# Nanobody mutations against a Clostridioides difficile SDR oxidoreductase

The target is an SDR family NAD(P)-dependent oxidoreductase from Clostridioides difficile, possibly one domain of it.

Target sequence: MRKVALVVGGGRSLGEYLSKHLAKVGYNVAIADLNEDNAKKVAEEIKTEFGCKSVGYGCNAIDERQVISTVKAIENDFDRIDLLVYNAGVAVSNKLTDFGY

Starting nanobody, numbered sequentially along the chain: EVQLVESGGGLVQPGGSLRLSCAASGRTFSTFLMGWYRQAPGKGRELVAGIFVLDDGTGYADSVKGRFTISRDNAKNTLYLQMNSLRPEDTAVYYCAFFPSTKRPGIIVLPQYWGQGTLVTVSS

The two are predicted to dock like this:
């Protein structure tokens, strides 16, 4: 089963580079970004260039409810999250795959 | 056990330069990404530069692109951050962090190994 990476802030800047590089090295990539259109654009580029599964999500990473909703959507779409890379705005005291808030 | 030790921080005037180092020691582990985070007072940690181990591919946050350069020395097991044209907003504690190759499916892995950080203060 192909491993899945979630990149928070993956629709811009360093996050876009990281998302594409993770796809290059064999991950399916979930991309969360405040700008949903940017996340979806990067996901489509990944699918085209690397032929792997990628989905973009709009998410304000400092809003816990949006983070929970987004993680649930990703688990629904990909069945797993094996790696998290975050660039900013995520509360580091909480694990994103744990829903026992 | 891996230990990460950052060094090279200090007080510098705006426009100045610093070179941060991160020495890794202890048992080796599979790493796919190494990076520098920074944390300004009252802010969360943000990733400012990353380097992929497999191909030395590098990426930078827009806020530091063109001013900061990440590099590593495999022979010395050391990660570097060259910081040029420093600005007051670069003031932060800088941490190196290593992302291991995945260990467990279905669990989000934050950077597993962090150093203690090195303080960079940019002030006149």

All structures and binding changes here are computed predictions, not measurements.

## Step 1: F52T, T58F, G59W, I108L

In CDR2, Phe52 rests against the target's helical Tyr17, Leu18, His21 and Leu22, Thr58 hydrogen-bonds through its backbone to Tyr17, and Gly59 grazes Leu14 and Tyr17. In CDR3, Ile108 contacts target Leu84, Leu96 and Thr97. Predicted binding is reduced, and the starting design remains the incumbent. No reliable pose emerges; lost aromatic packing and crowding at 59 are both possible causes.

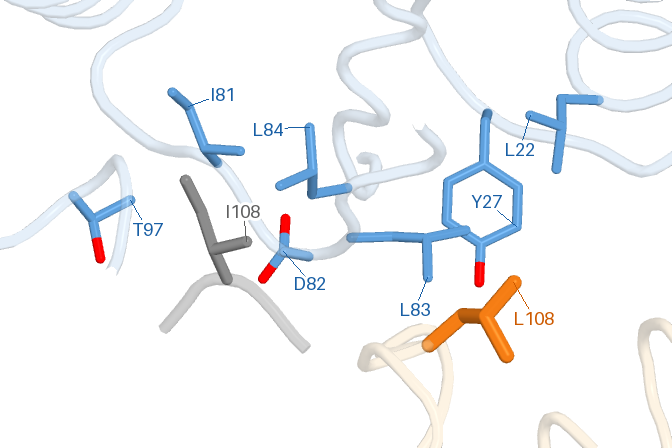
I108L laid onto the earlier pose near target Leu83, Leu84 and Thr97, with the old side chain gray, the new one orange and target residues blue. Each close-up shows one of several predicted models, with close polar atoms joined by dashes; the text goes by what most predictions agree on, which may be fewer bonds.

## Step 2: F52M, F99I

Phe52 again gives up its ring on the target helix, while CDR3's Phe99 has no steady partner. The variant is inferior by the score and is dropped. Its placement is uncertain, though flexible methionine may cover the helix less well than a flat ring.

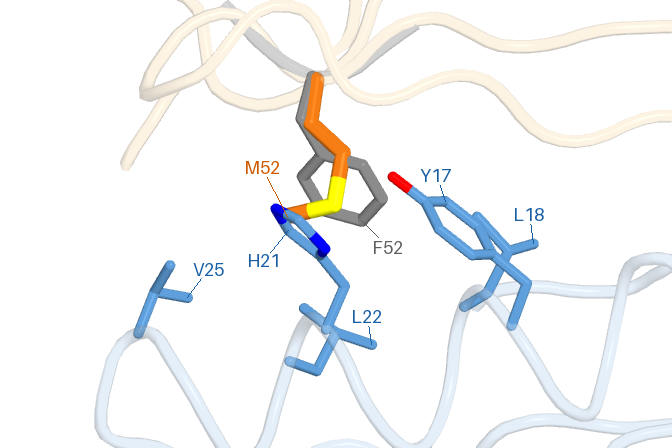
F52M laid onto the earlier pose beside target Tyr17, Leu18, His21 and Leu22.

## Step 3: R104G

Arg104 in CDR3 only brushes target Asp82. Predicted binding is essentially unchanged, and the incumbent stays. Glycine keeps that faint contact, suggesting the arginine side chain contributes little.

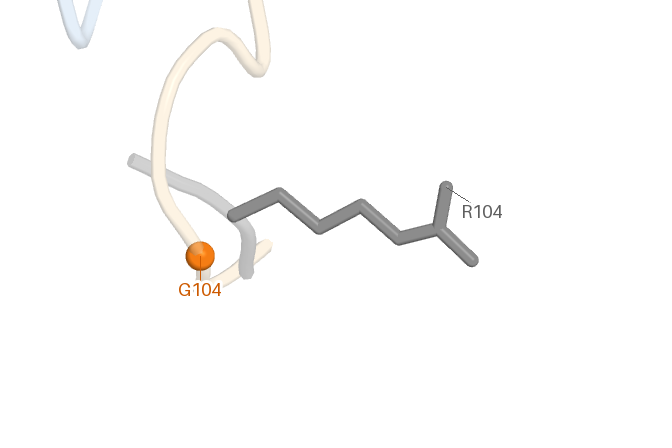
R104G, with no target residue close enough to draw.

## Step 4: D55S, G59Y, I108V, V109T

CDR2's Asp55 hydrogen-bonds to target His21 and forms a salt bridge with Lys24. Gly59 and Ile108 sit as before, and CDR3's Val109 lightly touches target Leu83 and Leu84. Predicted affinity falls, so none is kept. The complex cannot be modelled confidently; losing the acid is one of several plausible costs.

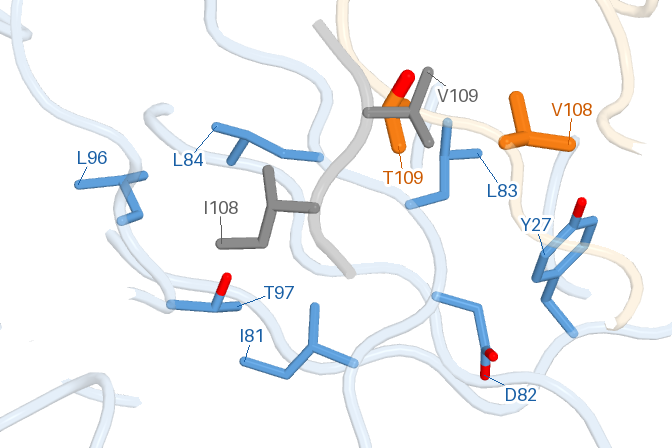
I108V and V109T laid onto the earlier pose near target Leu83, Leu84 and Leu96.

## Step 5: L33Y, R104S

CDR1's Leu33 has no steady target contact, and Arg104 has only its faint one with target Asp82. The pair is predicted to be harmful and is discarded. There is no dependable pose, but step 3 showed arginine to be dispensable, so the bulky tyrosine is the likelier problem.

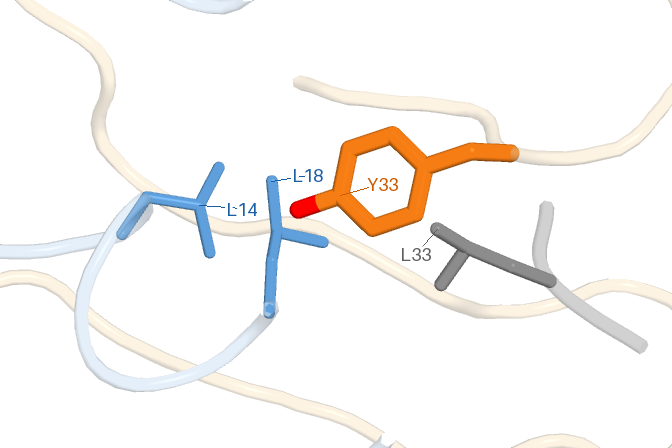
L33Y near target Leu14 and Leu18.

## Step 6: F99W, V109H

Phe99 lacks a steady partner, and Val109 just reaches the target strand at Leu83 and Leu84. Predicted binding is greatly improved, making this the incumbent.

Trp99 lies against target Val85 and hydrogen-bonds to the Leu84 backbone, as an indole NH can and a phenyl ring cannot. His109 contacts target Leu83 and pairs backbone to backbone with Leu84. Elsewhere, binder Arg45 gains a backbone bond with target Gly89, binder Leu47 meets target Asn87, and binder Ile108 meets target Leu83. Satisfying the strand's backbone while covering its hydrophobic side chains probably explains the gain, which belongs to the pair.

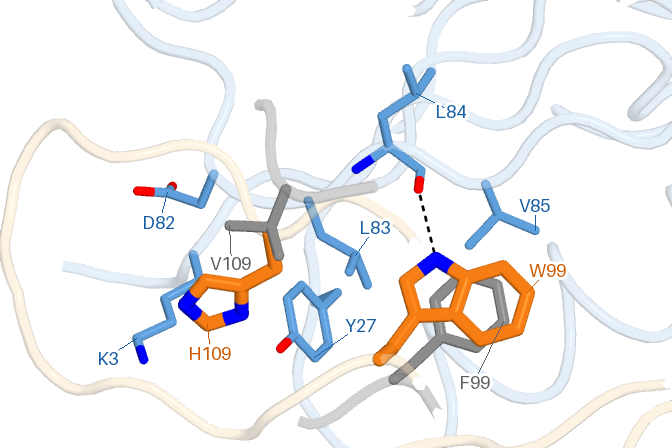
F99W and V109H beside target Leu83, Leu84 and Val85.

## Step 7: L110Y

Leu110 in CDR3 leans on target Leu84. The mutation is predicted to be harmless but no real help, and is not kept. Tyrosine also reaches target Ser93, and binder Phe32 picks up target Val25, apparently to little effect.

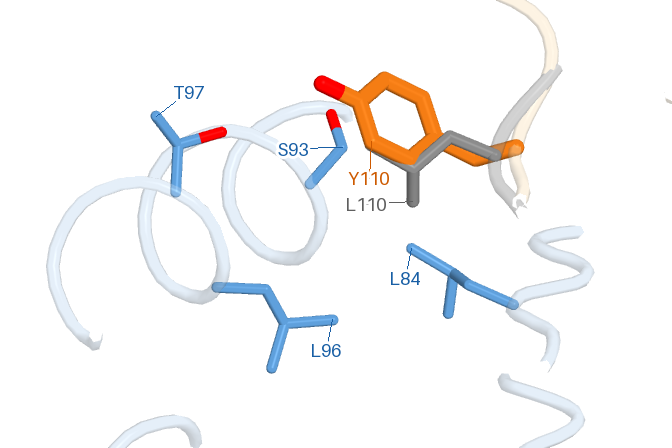
L110Y near target Leu84 and Ser93.

## Step 8: L33I, D55E

Leu33 now grazes target Leu18 and Val85, and Asp55 hydrogen-bonds to target His21. This variant is expected to be a much weaker binder and is rejected. No trustworthy pose explains why, though glutamate may be too long for the His21 bond despite its matching charge.

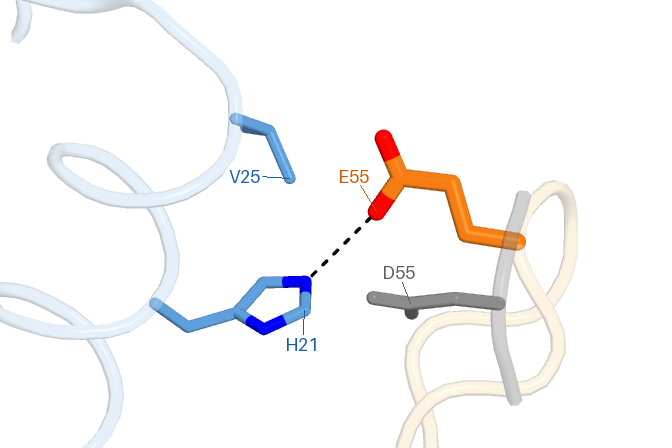
D55E near target His21 and Val25.

## Step 9: F32L

Phe32 in CDR1 nestles among target Leu22, Tyr27 and Leu83. Predicted affinity rises, and the variant becomes the incumbent. Leucine keeps Tyr27 and Leu83 but lets go of Leu22. The contacts alone do not explain the gain; a smaller hydrophobe may fit more comfortably.

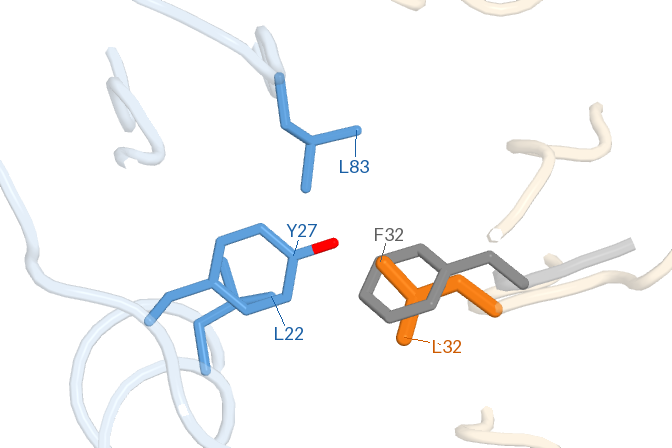
F32L among target Leu22, Tyr27 and Leu83.

## Step 10: G59R, I108L

Gly59 skims target Leu14 and Tyr17, while Ile108 now contacts target Ile81, Leu83, Leu96 and Tyr101. Predicted binding is sharply reduced, and the incumbent stands. The pose is unresolved. A long, charged arginine against the helix could be costly, but neither mutation is isolated.

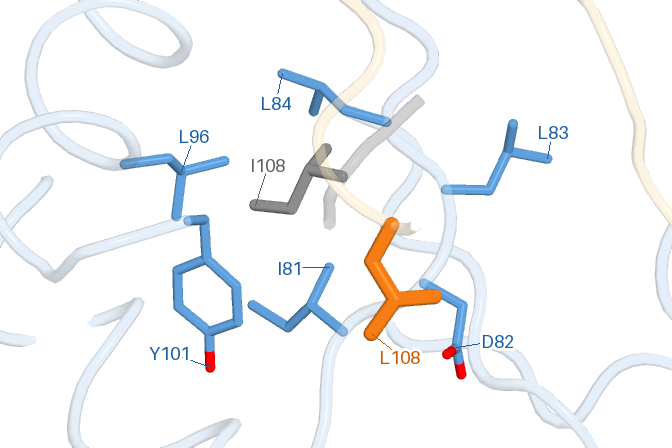
I108L laid onto the earlier pose near target Ile81, Leu83, Leu96 and Tyr101.

## Step 11: W99Y, G106S

Trp99 covers target Leu83 and Val85 and bonds to the Leu84 backbone; CDR3's Gly106 brushes target Gly100 and Tyr101. The pair is inferior by the score and is set aside. Tyr99 retains only Val85, and Ser106 grazes Tyr101. Binder Leu47 loses its backbone bond with target Asn87, and binder Ile108 loses target Ile81. Tyrosine probably cannot reproduce the indole's breadth and hydrogen-bond geometry.

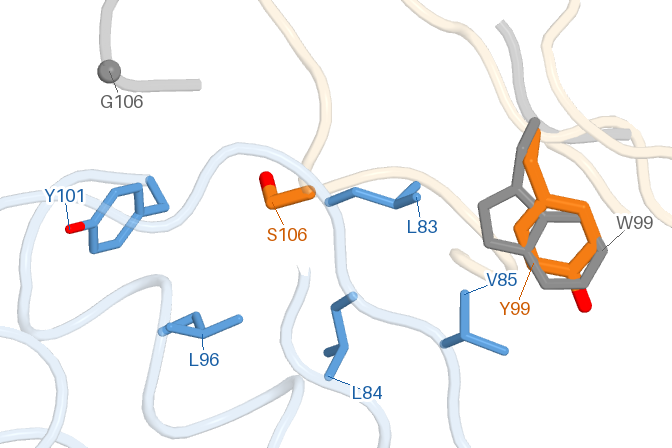
W99Y and G106S near target Leu83, Leu84, Val85 and Tyr101.

## Step 12: F52Q, D55R

Phe52 covers its four target helix residues, and Asp55 both touches and hydrogen-bonds to target His21. Predicted affinity falls steeply, so both stay as they were. No credible pose is found. Glutamine likely suits the leucine-rich patch poorly, and arginine would bring positive charge near target Lys24.

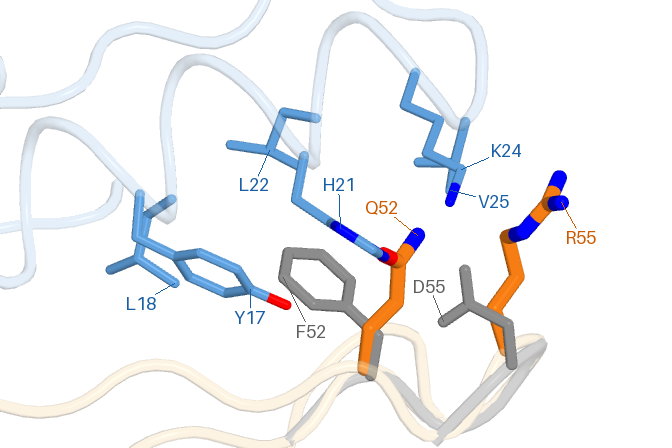
F52Q and D55R laid onto the earlier pose near target Leu18, His21, Leu22 and Lys24.

## Step 13: G59S, L110Y

Gly59 lies close to target Leu14 and Tyr17, and Leu110 contacts target Leu84 and Ser93. The combination is predicted to be very harmful and is dropped. Its pose is uncertain. L110Y was neutral in step 7, on a slightly different background, which suggests that even serine is too large at 59.

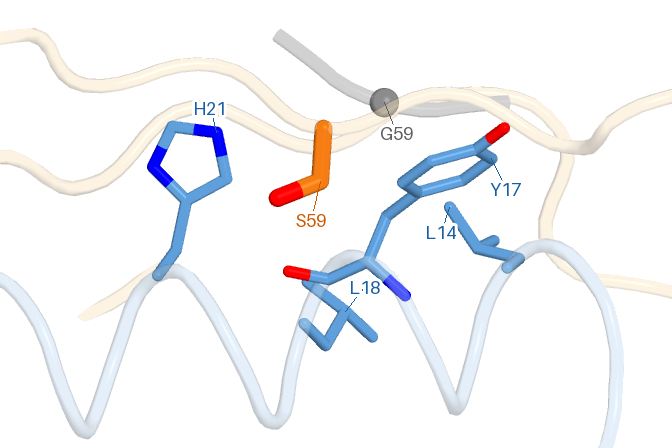
G59S near target Leu14, Tyr17 and Leu18.

## Step 14: L54I, T58S, I108L, L110I

CDR2's Leu54 rests on target Val25, and Thr58 bonds through its backbone to target Tyr17. Ile108 contacts target Ile81, Leu83, Leu96 and Tyr101, and Leu110 contacts target Leu84 and Ser93. Predicted binding is improved, and all four enter the incumbent.

Ser58 keeps the backbone bond, Ile54 only grazes Val25, and Leu108 and Ile110 have no steady partners. These thinner contacts do not explain the gain. The tolerance of I108L here does, however, shift suspicion in step 10 toward G59R.

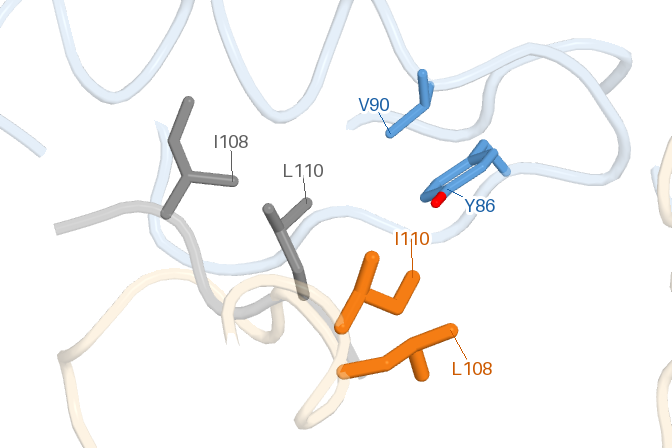
I108L and L110I, with the old binder laid onto the new pose, near target Tyr86 and Val90.

## Step 15: G57L

Gly57 in CDR2 lightly touches target Tyr17 and His21. The variant is far inferior by the score and is not kept. Leucine presses against His21, while binder Asp55 loses its packing there and binder Tyr37 gains packing with target Tyr86. The new side chain may displace Asp55 or strain a turn that needs glycine.

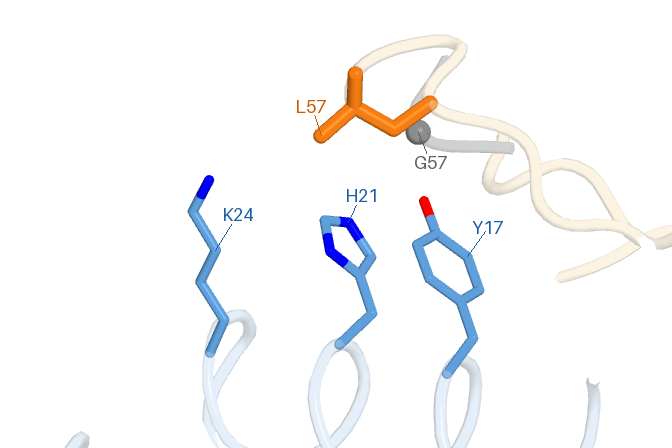
G57L near target Tyr17, His21 and Lys24.

## Step 16: L32R, G50S, F52L, R104Y

Leu32 contacts target Tyr27 and Leu83, CDR2's Gly50 grazes target Leu14, and Phe52 covers target Leu18, His21 and Leu22. Arg104 has no steady partner. A much weaker binder is expected, and the incumbent holds.

The pose shifts. Arg32 sits near the like charge of target Lys3, Leu52 misses Leu18, Ser50 brushes Leu14 and Leu18, and Tyr104 brushes target Ile81. Binder Ile54 gains packing with target Val25, but binder Leu47 loses its bond with target Asn87, and binder Asp62 its packing with target Ser13. Repulsion and reduced hydrophobic cover probably both contribute.

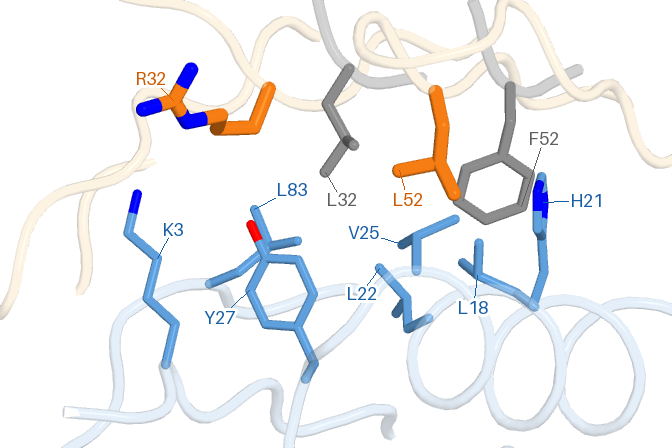
L32R and F52L near target Lys3, Leu18, His21, Leu22 and Tyr27.

## Step 17: S58H, K103R

Ser58 bonds through its backbone to target Tyr17, and CDR3's Lys103 lies near the like-charged target Arg80. Predicted binding is about unchanged, so the incumbent remains. His58 keeps the backbone bond, Arg103 forms a salt bridge with target Asp82, and binder Tyr37 gains packing with target Tyr86. The bridge may be too exposed to water to add much.

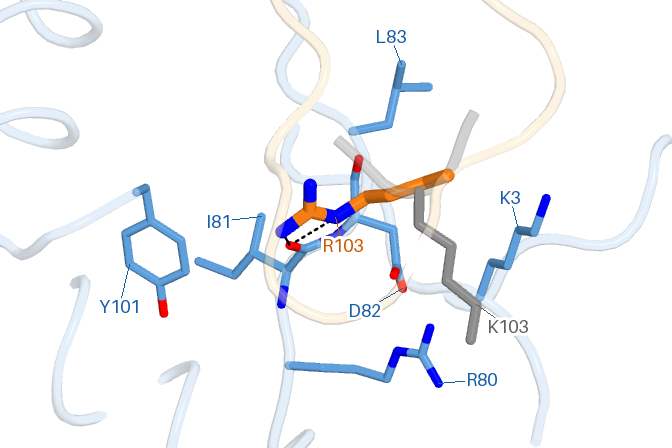
K103R near target Arg80 and Asp82.

## Step 18: D55T

Asp55 touches and hydrogen-bonds to target His21. Predicted affinity drops greatly, and the mutation is rejected. No reliable pose remains. This isolated change suggests that aspartate's charge and short reach both matter, consistent with the variants carrying serine, glutamate and arginine here.

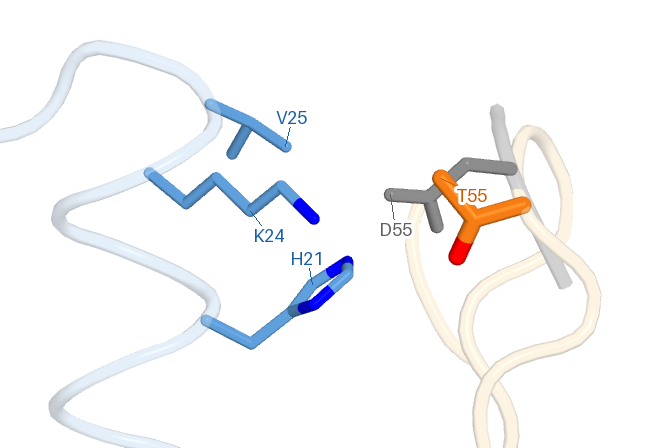
D55T near target His21, Lys24 and Val25.

## Step 19: G59Y, P105N, G106I, I107Y

Gly59 skims target Leu14 and Tyr17. In CDR3, Gly106 grazes target Asp82, while Pro105 and Ile107 have no steady contacts. Predicted binding is greatly reduced, and the set is discarded.

In a shifted pose, Tyr59 lies against Leu14 and Tyr17, Asn105 hydrogen-bonds to target Tyr86, Ile106 touches target Val85 and pairs with the Leu84 and Tyr86 backbones, and Tyr107 meets Tyr86 and target Ser93. Binder Asp55, Gly57 and Arg104 also gain polar contacts. However, binder Leu32 loses both partners and binder Tyr37 its bond to the Tyr86 backbone, losses that may outweigh the additions.

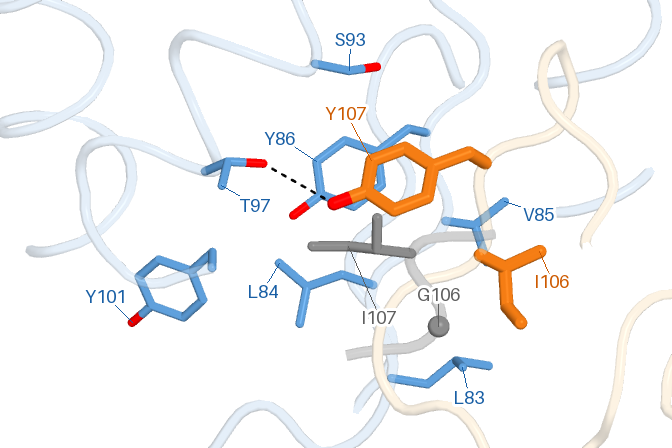
G106I and I107Y near target Leu84, Val85, Tyr86 and Ser93.

## The resulting design

The best design is that of step 14, carrying F32L, L54I, T58S, F99W, I108L, V109H and L110I. Its modelled interface is confident, and it is expected to be a much stronger binder than the start.

Final sequence: EVQLVESGGGLVQPGGSLRLSCAASGRTFSTLLMGWYRQAPGKGRELVAGIFVIDDGSGYADSVKGRFTISRDNAKNTLYLQMNSLRPEDTAVYYCAFWPSTKRPGILHIPQYWGQGTLVTVSS

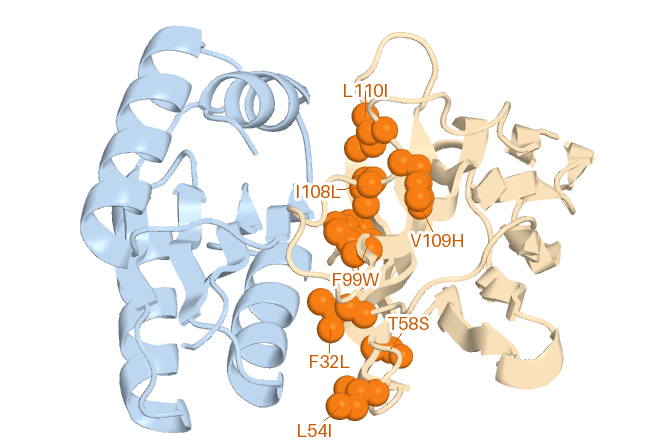
The final complex, with the target pale blue, the binder pale orange and side chains that differ from the start as orange spheres.

## What the target wants

Along the target's Leu83 to Asn87 stretch, the predictions favor hydrophobic cover combined with backbone hydrogen bonds. Binder Trp99 supplies both, having arrived with His109, and framework Tyr37 and Leu47 bond to the backbones of target Tyr86 and Asn87. Binder position 32 favors leucine over phenylalanine against target Tyr27 and Leu83.

On the target helix, the predictions favor binder Phe52 over target Leu18, His21 and Leu22, and binder Asp55 at His21. Binder position 58 bonds to target Tyr17 through its backbone and accepts several side chains, while framework Asp62 holds target Ser13.

The predictions argue against replacing binder Asp55 or Gly57, and probably Phe52 or Gly59, though those two were only changed alongside others. Positive charge near target Lys3 or Lys24 also looks unfavorable. Extra contacts from binder positions 103 and 110 bring no predicted gain, and new contacts that come with a shifted pose are best avoided.